Designing a minibinder for a GpU family protein from Plesiomonas shigelloides

This site on the Plesiomonas shigelloides GpU family protein mixes hydrophobic side chains, displayed on strands, with acidic residues and polar backbone groups. A binder must cover the greasy surface without leaving the polar groups cut off from both water and hydrogen-bond partners. Here the candidate is a helical minibinder of 68 residues. All structures and binding outcomes below are computed predictions, with no affinity measurements behind them.

Target sequence: MAQYVFGDFLFSERDDSPLYSLSRSADGGWIEVELLNRLPMQQQTGRKLDQITLRGLWFGSKGQQSYDKLLAIREEGKPRTLVRSDGTNLGRFTLVSIDFQGDRMVHNGICMVQEIALTLKEFSDPNIKKQERNNASHQNASG

Starting binder: SFEELMEELAEEFKKEFESLSERKQRLLKFQMRRAMRFLKEQGFDENSPEFKDLMREFFRFFLRKFSR

In silico complex, binder last:
Amino acid sequence: MAQYVFGDFLFSERDDSPLYSLSRSADGGWIEVELLNRLPMQQQTGRKLDQITLRGLWFGSKGQQSYDKLLAIREEGKPRTLVRSDGTNLGRFTLVSIDFQGDRMVHNGICMVQEIALTLKEFSDPNIKKQERNNASHQNASG
Amino acid sequence: SFEELMEELAEEFKKEFESLSERKQRLLKFQMRRAMRFLKEQGFDENSPEFKDLMREFFRFFLRKFSR
């Protein structure tokens, strides 16, 4: 069963690419504003783009193949939709970096387990207006 | 059998395994099932001492990974 889908790339036990962790960093973009003779106040300058970190433990040559596919995705540089298995659309993200460690358990020159960490950064649609940005419902009226 | 091997490994590393939360214990078992499938796909004989040694190495690896 797929856990998440990133564009056309599946994270799943069936495809030997399961994740064990997803974390999301969300920042509201607040700063402190100094006030004369008063405690500082916060002022929101605009929310920051979210960052998602995905972590997996992948085995052998299949893990290597999945890593190669992800390298191609990062090289392509196009934002992709991240969808959870329950159908939840988490947003559009660009694959910013891939950390790959394959030397922690080696047998006869074969990396038995590989640790993968992917960093995804939220992609801000450069469309005309952000509040008209939607899943699909109104886009046909505009396009 | 996977269940027998997991019982043996969980007993061998009882202290470390029992220190994990139930969620992490289930996660470790999930990874061990994947490791077993992987080793079989690589051609290891599941009755061999080598297979058991590798499964033990995986078990230790996942224990360290999921311990805080």
């Amino acid at each position: 069963m797929a856990q998440y889908v990133f564009g056309d790339f599946l994270f799943s036990e069936r495809d030997d690419s399961p994740l064990y962790s997803l974390s999301r960093s969300a920042d509201g973009g607040w700063i402190e504003v100094e006030l004369l003779n008063r405690l500082p106040m916060q002022q929101q300058t605009g929310r920051k783009l979210d960052q998602i970190t995905l972590r997996g433990l992948w085995f052998g040559s299949k893990g290597q193949q999945s890593y190669d596919k992800l390298l191609a995705i990062r090289e392509e540089g196009k934002p992709r939709t991240l969808v959870r298995s329950d159908g939840t659309n988490l947003g559009r993200f660009t694959l910013v970096s891939i950390d790959f460690q394959g030397d922690r358990m080696v047998h006869n020159g074969i990396c038995m387990v590989q640790e993968i960490a992917l960093t995804l950064k939220e992609f801000s649609d450069p469309n005309i207006k952000k509040q008209e940005r939607n899943n699909a419902s109104h886009q046909n009226a505009s396009g | 059998s996977f269940e027998e091997l997991m019982e043996e490994l969980a007993e061998e590393f009882k202290k470390e395994f029992e220190s994990l939360s139930e969620r992490k214990q289930r996660l470790l078992k999930f990874q061990m099932r994947r490791a077993m499938r992987f080793l079989k796909e690589q051609g290891f004989d599941e009755n061999s001492p080598e297979f058991k040694d590798l499964m033990r190495e995986f078990f230790r690896f996942f224990l360290r990974k999921f311990s805080r």

The binder meets the target mainly through helices 3 and 4. Each mutant is made from the template, the best design so far, and every mutation is in the binder.

1. What does F to W at position 66, in helix 4, do? Prediction: binding is essentially unchanged. The phenylalanine rests against target Y20, and the larger indole also reaches target L57, but the added contact brings no clear benefit. The template keeps F66.

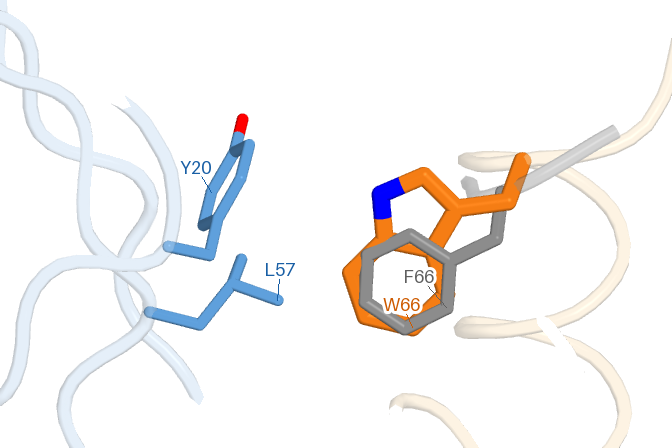
F to W at position 66, with the old side chain gray, the new one orange, and target Y20 and L57 blue. In every panel, a dashed line is a polar contact in that particular model; the description keeps to bonds found in a majority of the models.

2. What follows from R to I at position 34 with E to D at position 41, both in helix 3? Prediction: affinity holds about level, so neither is kept. Isoleucine retains the arginine's contacts with target E13, P18 and F59 but cannot hydrogen-bond to the backbone of target L57. Binder Q31 takes up that bond, perhaps compensating. Neither acid at position 41 engages the target steadily.

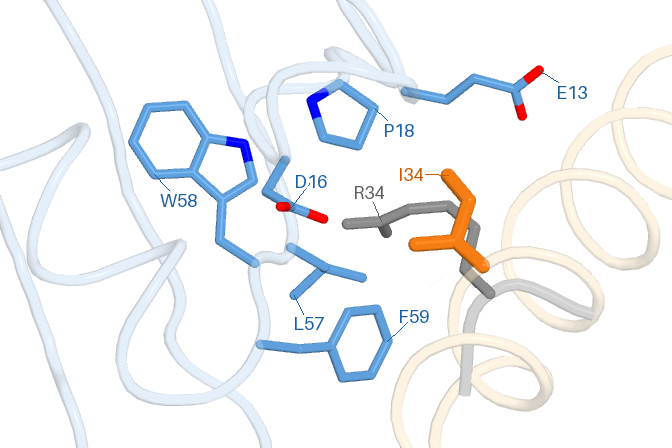
R to I at position 34, with target E13, P18, L57 and F59.

3. How does the binder fare with F to Y at position 58 and F to L at position 66? Prediction: it binds far more weakly, and no reliable complex emerges. In the template, F58 of helix 4 sits among target F59, M105, M112 and V113. Burying a hydroxyl there could be costly, but the ring against target Y20 is also gone, so the blame cannot be assigned.

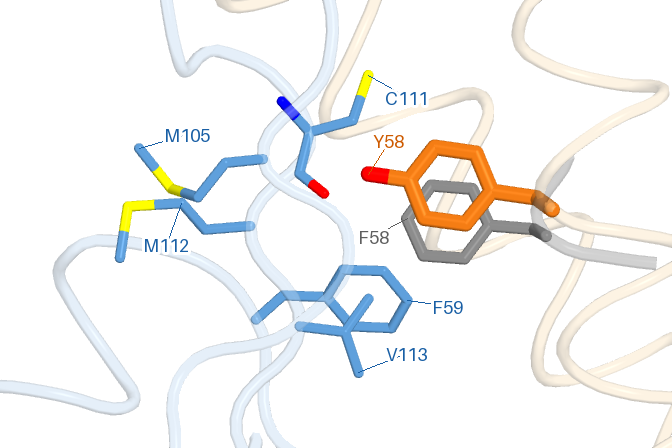
F to Y at position 58, with target F59, M105, M112 and V113.

4. What about L to M at position 54 with F to V at position 62, both in helix 4? Prediction: binding is impaired, and the binder's placement becomes uncertain. Binder L54 normally meets target H107, while F62 covers target L57 and F59. Valine may be too short to replace that ring, though the methionine could also contribute.

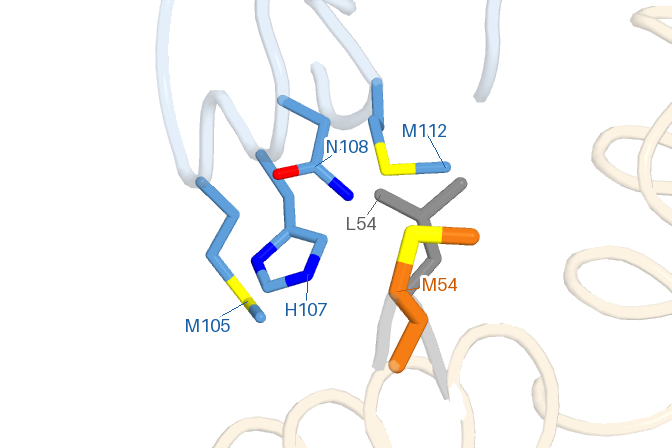
L to M at position 54, with target M105, H107 and M112.

5. Does Q to N at position 31, in helix 3, matter? Prediction: affinity hardly moves, and the template stands. Glutamine only grazes target Y20, L57 and F59, and the shorter asparagine grazes just F59, so there is probably little to lose.

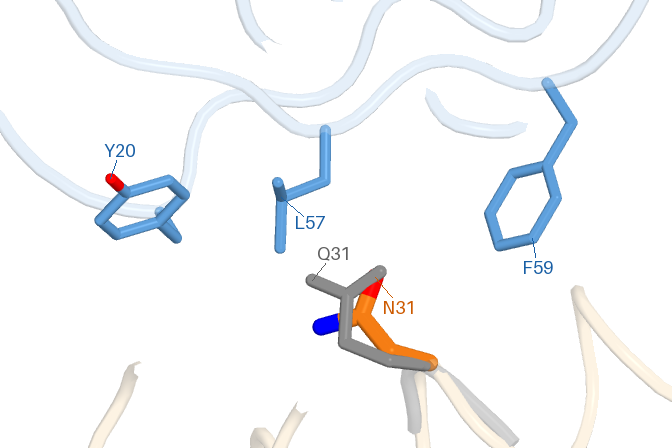
Q to N at position 31, with target Y20, L57 and F59.

6. What is the effect of E to R at position 57, in helix 4? Prediction: the mutant binds better and becomes the template. Arginine keeps the contact with target M105 and adds a hydrogen bond to the backbone of target V106. Unlike glutamate, it can donate to a backbone carbonyl, a plausible source of the gain. Binder A35 also settles against target F59, and binder F66 against target L57.

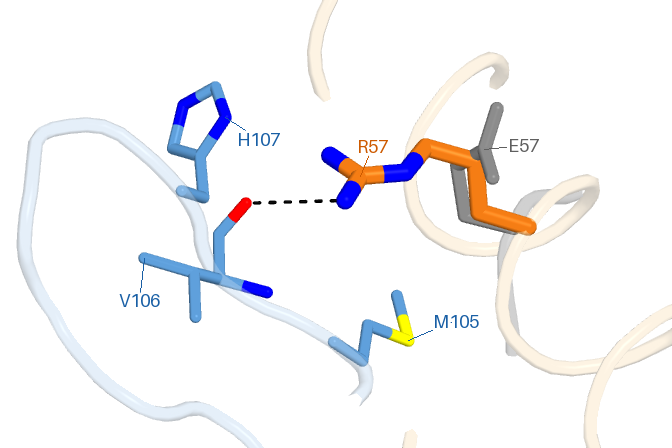
E to R at position 57, with target M105, V106 and H107.

7. What is the effect of F to R at position 38, in helix 3? Prediction: affinity falls sharply, leaving no dependable bound structure. The phenylalanine lies against target F59, G60 and M112, a nonpolar patch that probably cannot repay the cost of stripping water from a charged group.

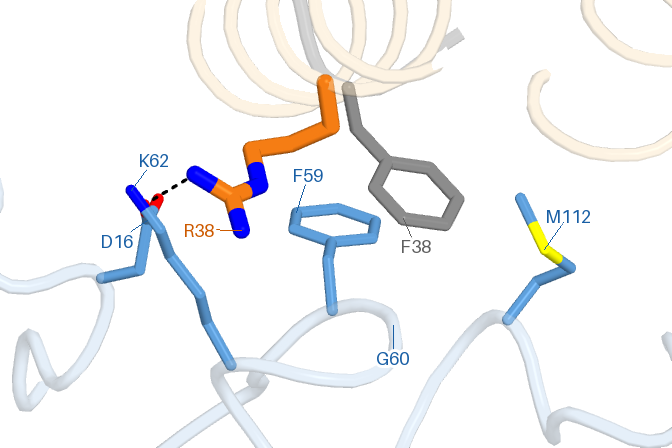
F to R at position 38, with target F59, G60 and M112.

8. How do F to R at position 30, in helix 3, and F to L at position 66 act together? Prediction: the mutant binds much worse. Arginine turns a simple contact with target E13 into a salt bridge, but leucine loses target L57 and only brushes target Y20. Both mutants carrying L66 fare badly, which suggests that a ring matters there, although neither isolates that mutation.

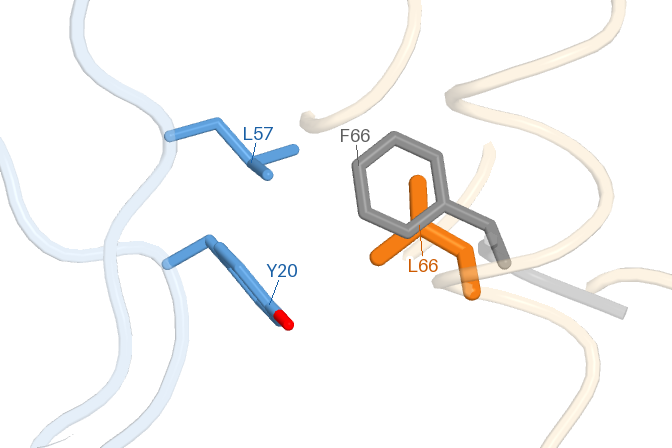
F to L at position 66, with target Y20 and L57.

9. What happens with K to V at position 65, in helix 4? Prediction: affinity rises, and V65 joins the template. Lysine touches target Y20 and pairs with target E115. Valine instead leans on target L57, while binder R68 takes over the salt bridge. The gain may come from adding hydrophobic contact while the acid still has a partner.

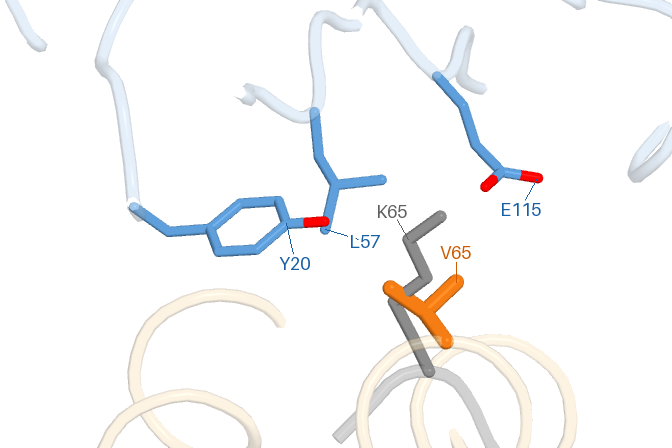
K to V at position 65, with target Y20, L57 and E115.

10. What comes of K to E at position 15 with F to H at position 30? Prediction: the mutant binds more tightly, and both mutations enter the template. Histidine lies against target E13 as phenylalanine does, and also hydrogen-bonds to it, although binder R37 loses its salt bridge to that acid. Position 15, in helix 2, has no lasting target contact before or after. The new bond is an attractive explanation, but the two mutations are not tested separately.

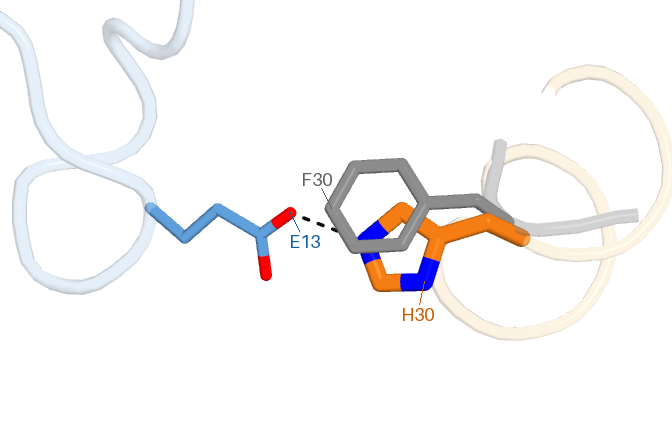
F to H at position 30, with target E13.

11. What does A to V at position 35, in helix 3, do? Prediction: binding is severely impaired. Both side chains touch target F59, and the shifts elsewhere are small, so the contacts do not explain so large a loss. A branched side chain may crowd the interface or suit the helix poorly.

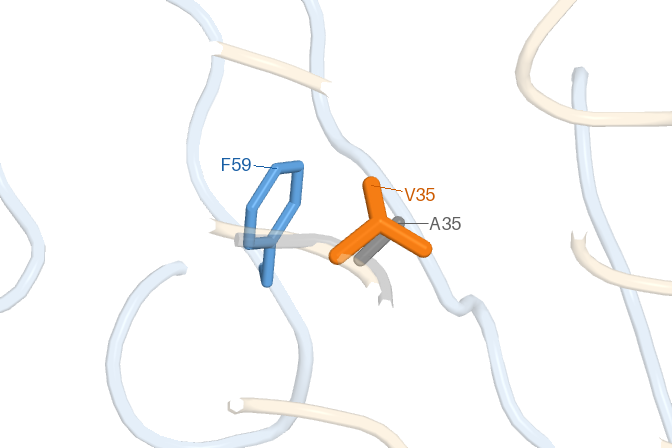
A to V at position 35, with target F59.

12. What about L to F at position 9 with Q to N at position 31? Prediction: binding stays about the same, and neither is retained. Position 9, in helix 1, makes no steady contact with the target in either form. Both amides at position 31 touch target L57, and a new salt bridge from binder R34 to target E13 brings no evident advantage.

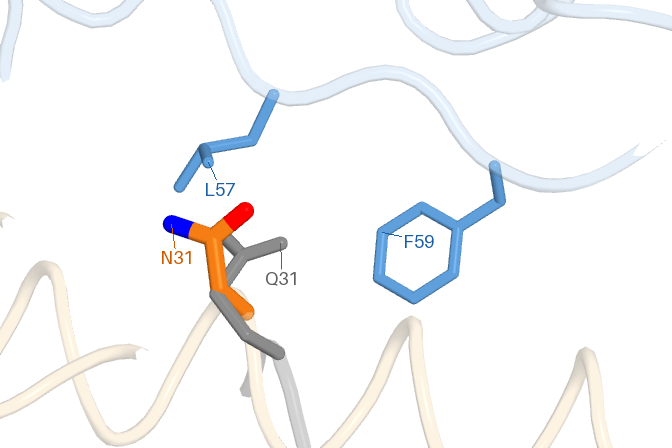
Q to N at position 31, with target L57 and F59.

13. How does F to L at position 61, in helix 4, turn out? Prediction: affinity is little changed, and the template keeps F61. The ring spans target D103, R104, M105 and V113, whereas leucine reaches only R104. Binder L54 picks up target M105, possibly offsetting the loss. A residue with broad contacts can still be replaceable.

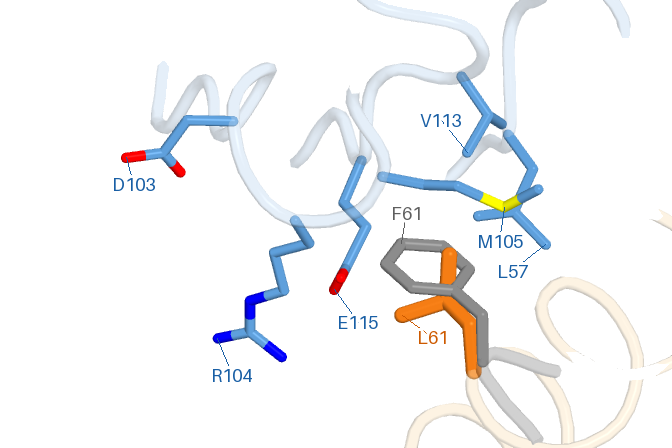
F to L at position 61, with target D103, R104, M105 and V113.

14. What follows from R to M at position 34? Prediction: the mutant binds more weakly. Methionine touches target E13, P18 and F59 but gives up the arginine's hydrogen bond to the target L57 backbone, which binder Q31 takes over. The same exchange accompanies no loss in mutant 2, so that bond alone cannot explain the result. The side chain, the template and the accompanying mutation all differ between the two cases.

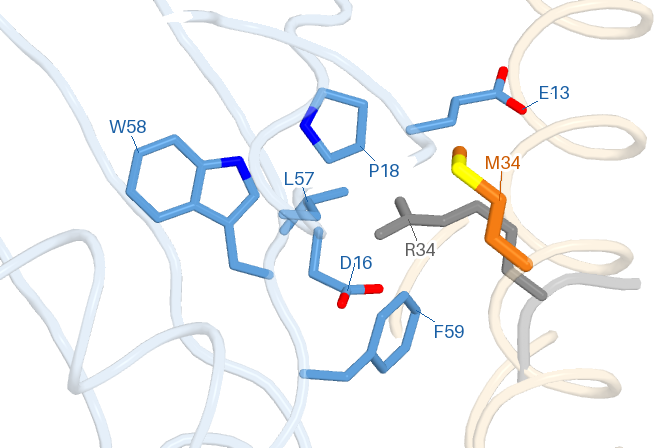
R to M at position 34, with target E13, P18, L57 and F59.

15. How does the binder fare with F to Q at position 38 and V to M at position 65? Prediction: affinity drops steeply, and the complex cannot be modelled with confidence. The mutations remove the ring from target F59, G60 and M112 and replace a valine that now touches target Y20, L57 and E115. From this mutant alone, either could be responsible.

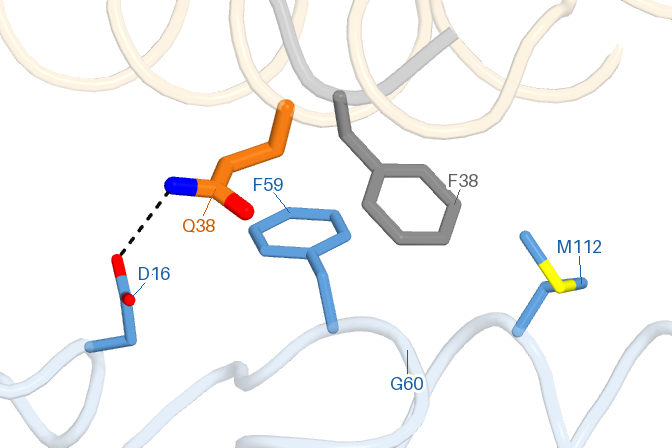
F to Q at position 38, with target D16, F59, G60 and M112.

16. What does F to Q at position 38 do by itself? Prediction: binding is far worse, so this mutation suffices for a large loss. Glutamine keeps only target F59 among the ring's partners. Binder E50 and L54 also lose target H107, and binder R57 loses its bond to target V106. Together with mutant 7, this suggests that a hydrophobic ring here helps seat the wider interface.

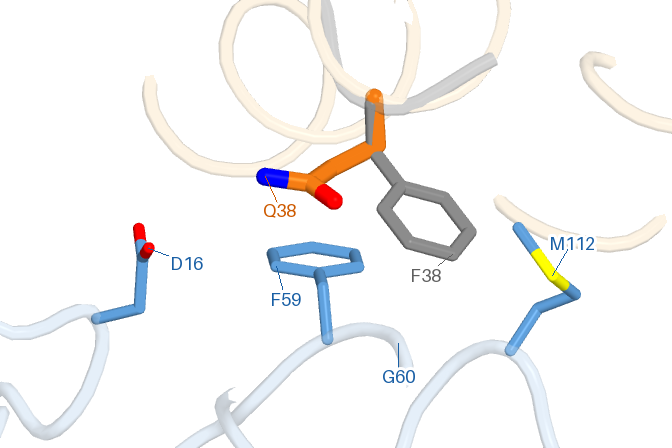
F to Q at position 38, with target D16, F59, G60 and M112.

The best design is mutant 10, which is predicted to bind far better than the starting binder and has a confidently modelled interface. It carries K to E at position 15, F to H at position 30, E to R at position 57 and K to V at position 65.

Final binder: SFEELMEELAEEFKEEFESLSERKQRLLKHQMRRAMRFLKEQGFDENSPEFKDLMRRFFRFFLRVFSR

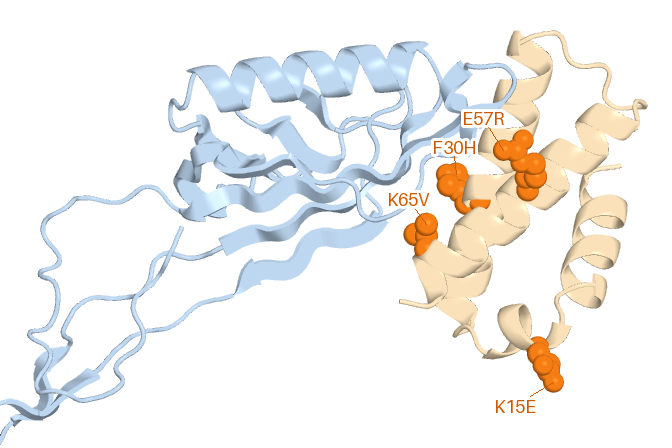
The final complex, with the target pale blue, the binder pale orange and the side chains that differ from the start as orange spheres.

The predictions favor a hydrophobic core around target F59 and M112, made of binder F38, F58 and F62, with a small alanine at position 35. The evidence is direct for positions 35 and 38, but comes from paired mutations for 58 and 62. Over target Y20 and L57, they favor valine at position 65 and an aromatic ring at 66. Around this core they favor hydrogen-bond donors: arginine at positions 34 and 57 for the target backbone, and probably histidine at 30 for target E13. Position 31 tolerates asparagine, and position 61 tolerates leucine. The changes to avoid are a polar or charged residue at 38, valine at 35 and methionine at 34, and, less certainly, arginine at 30, tyrosine at 58 and smaller aliphatic side chains at 62 or 66.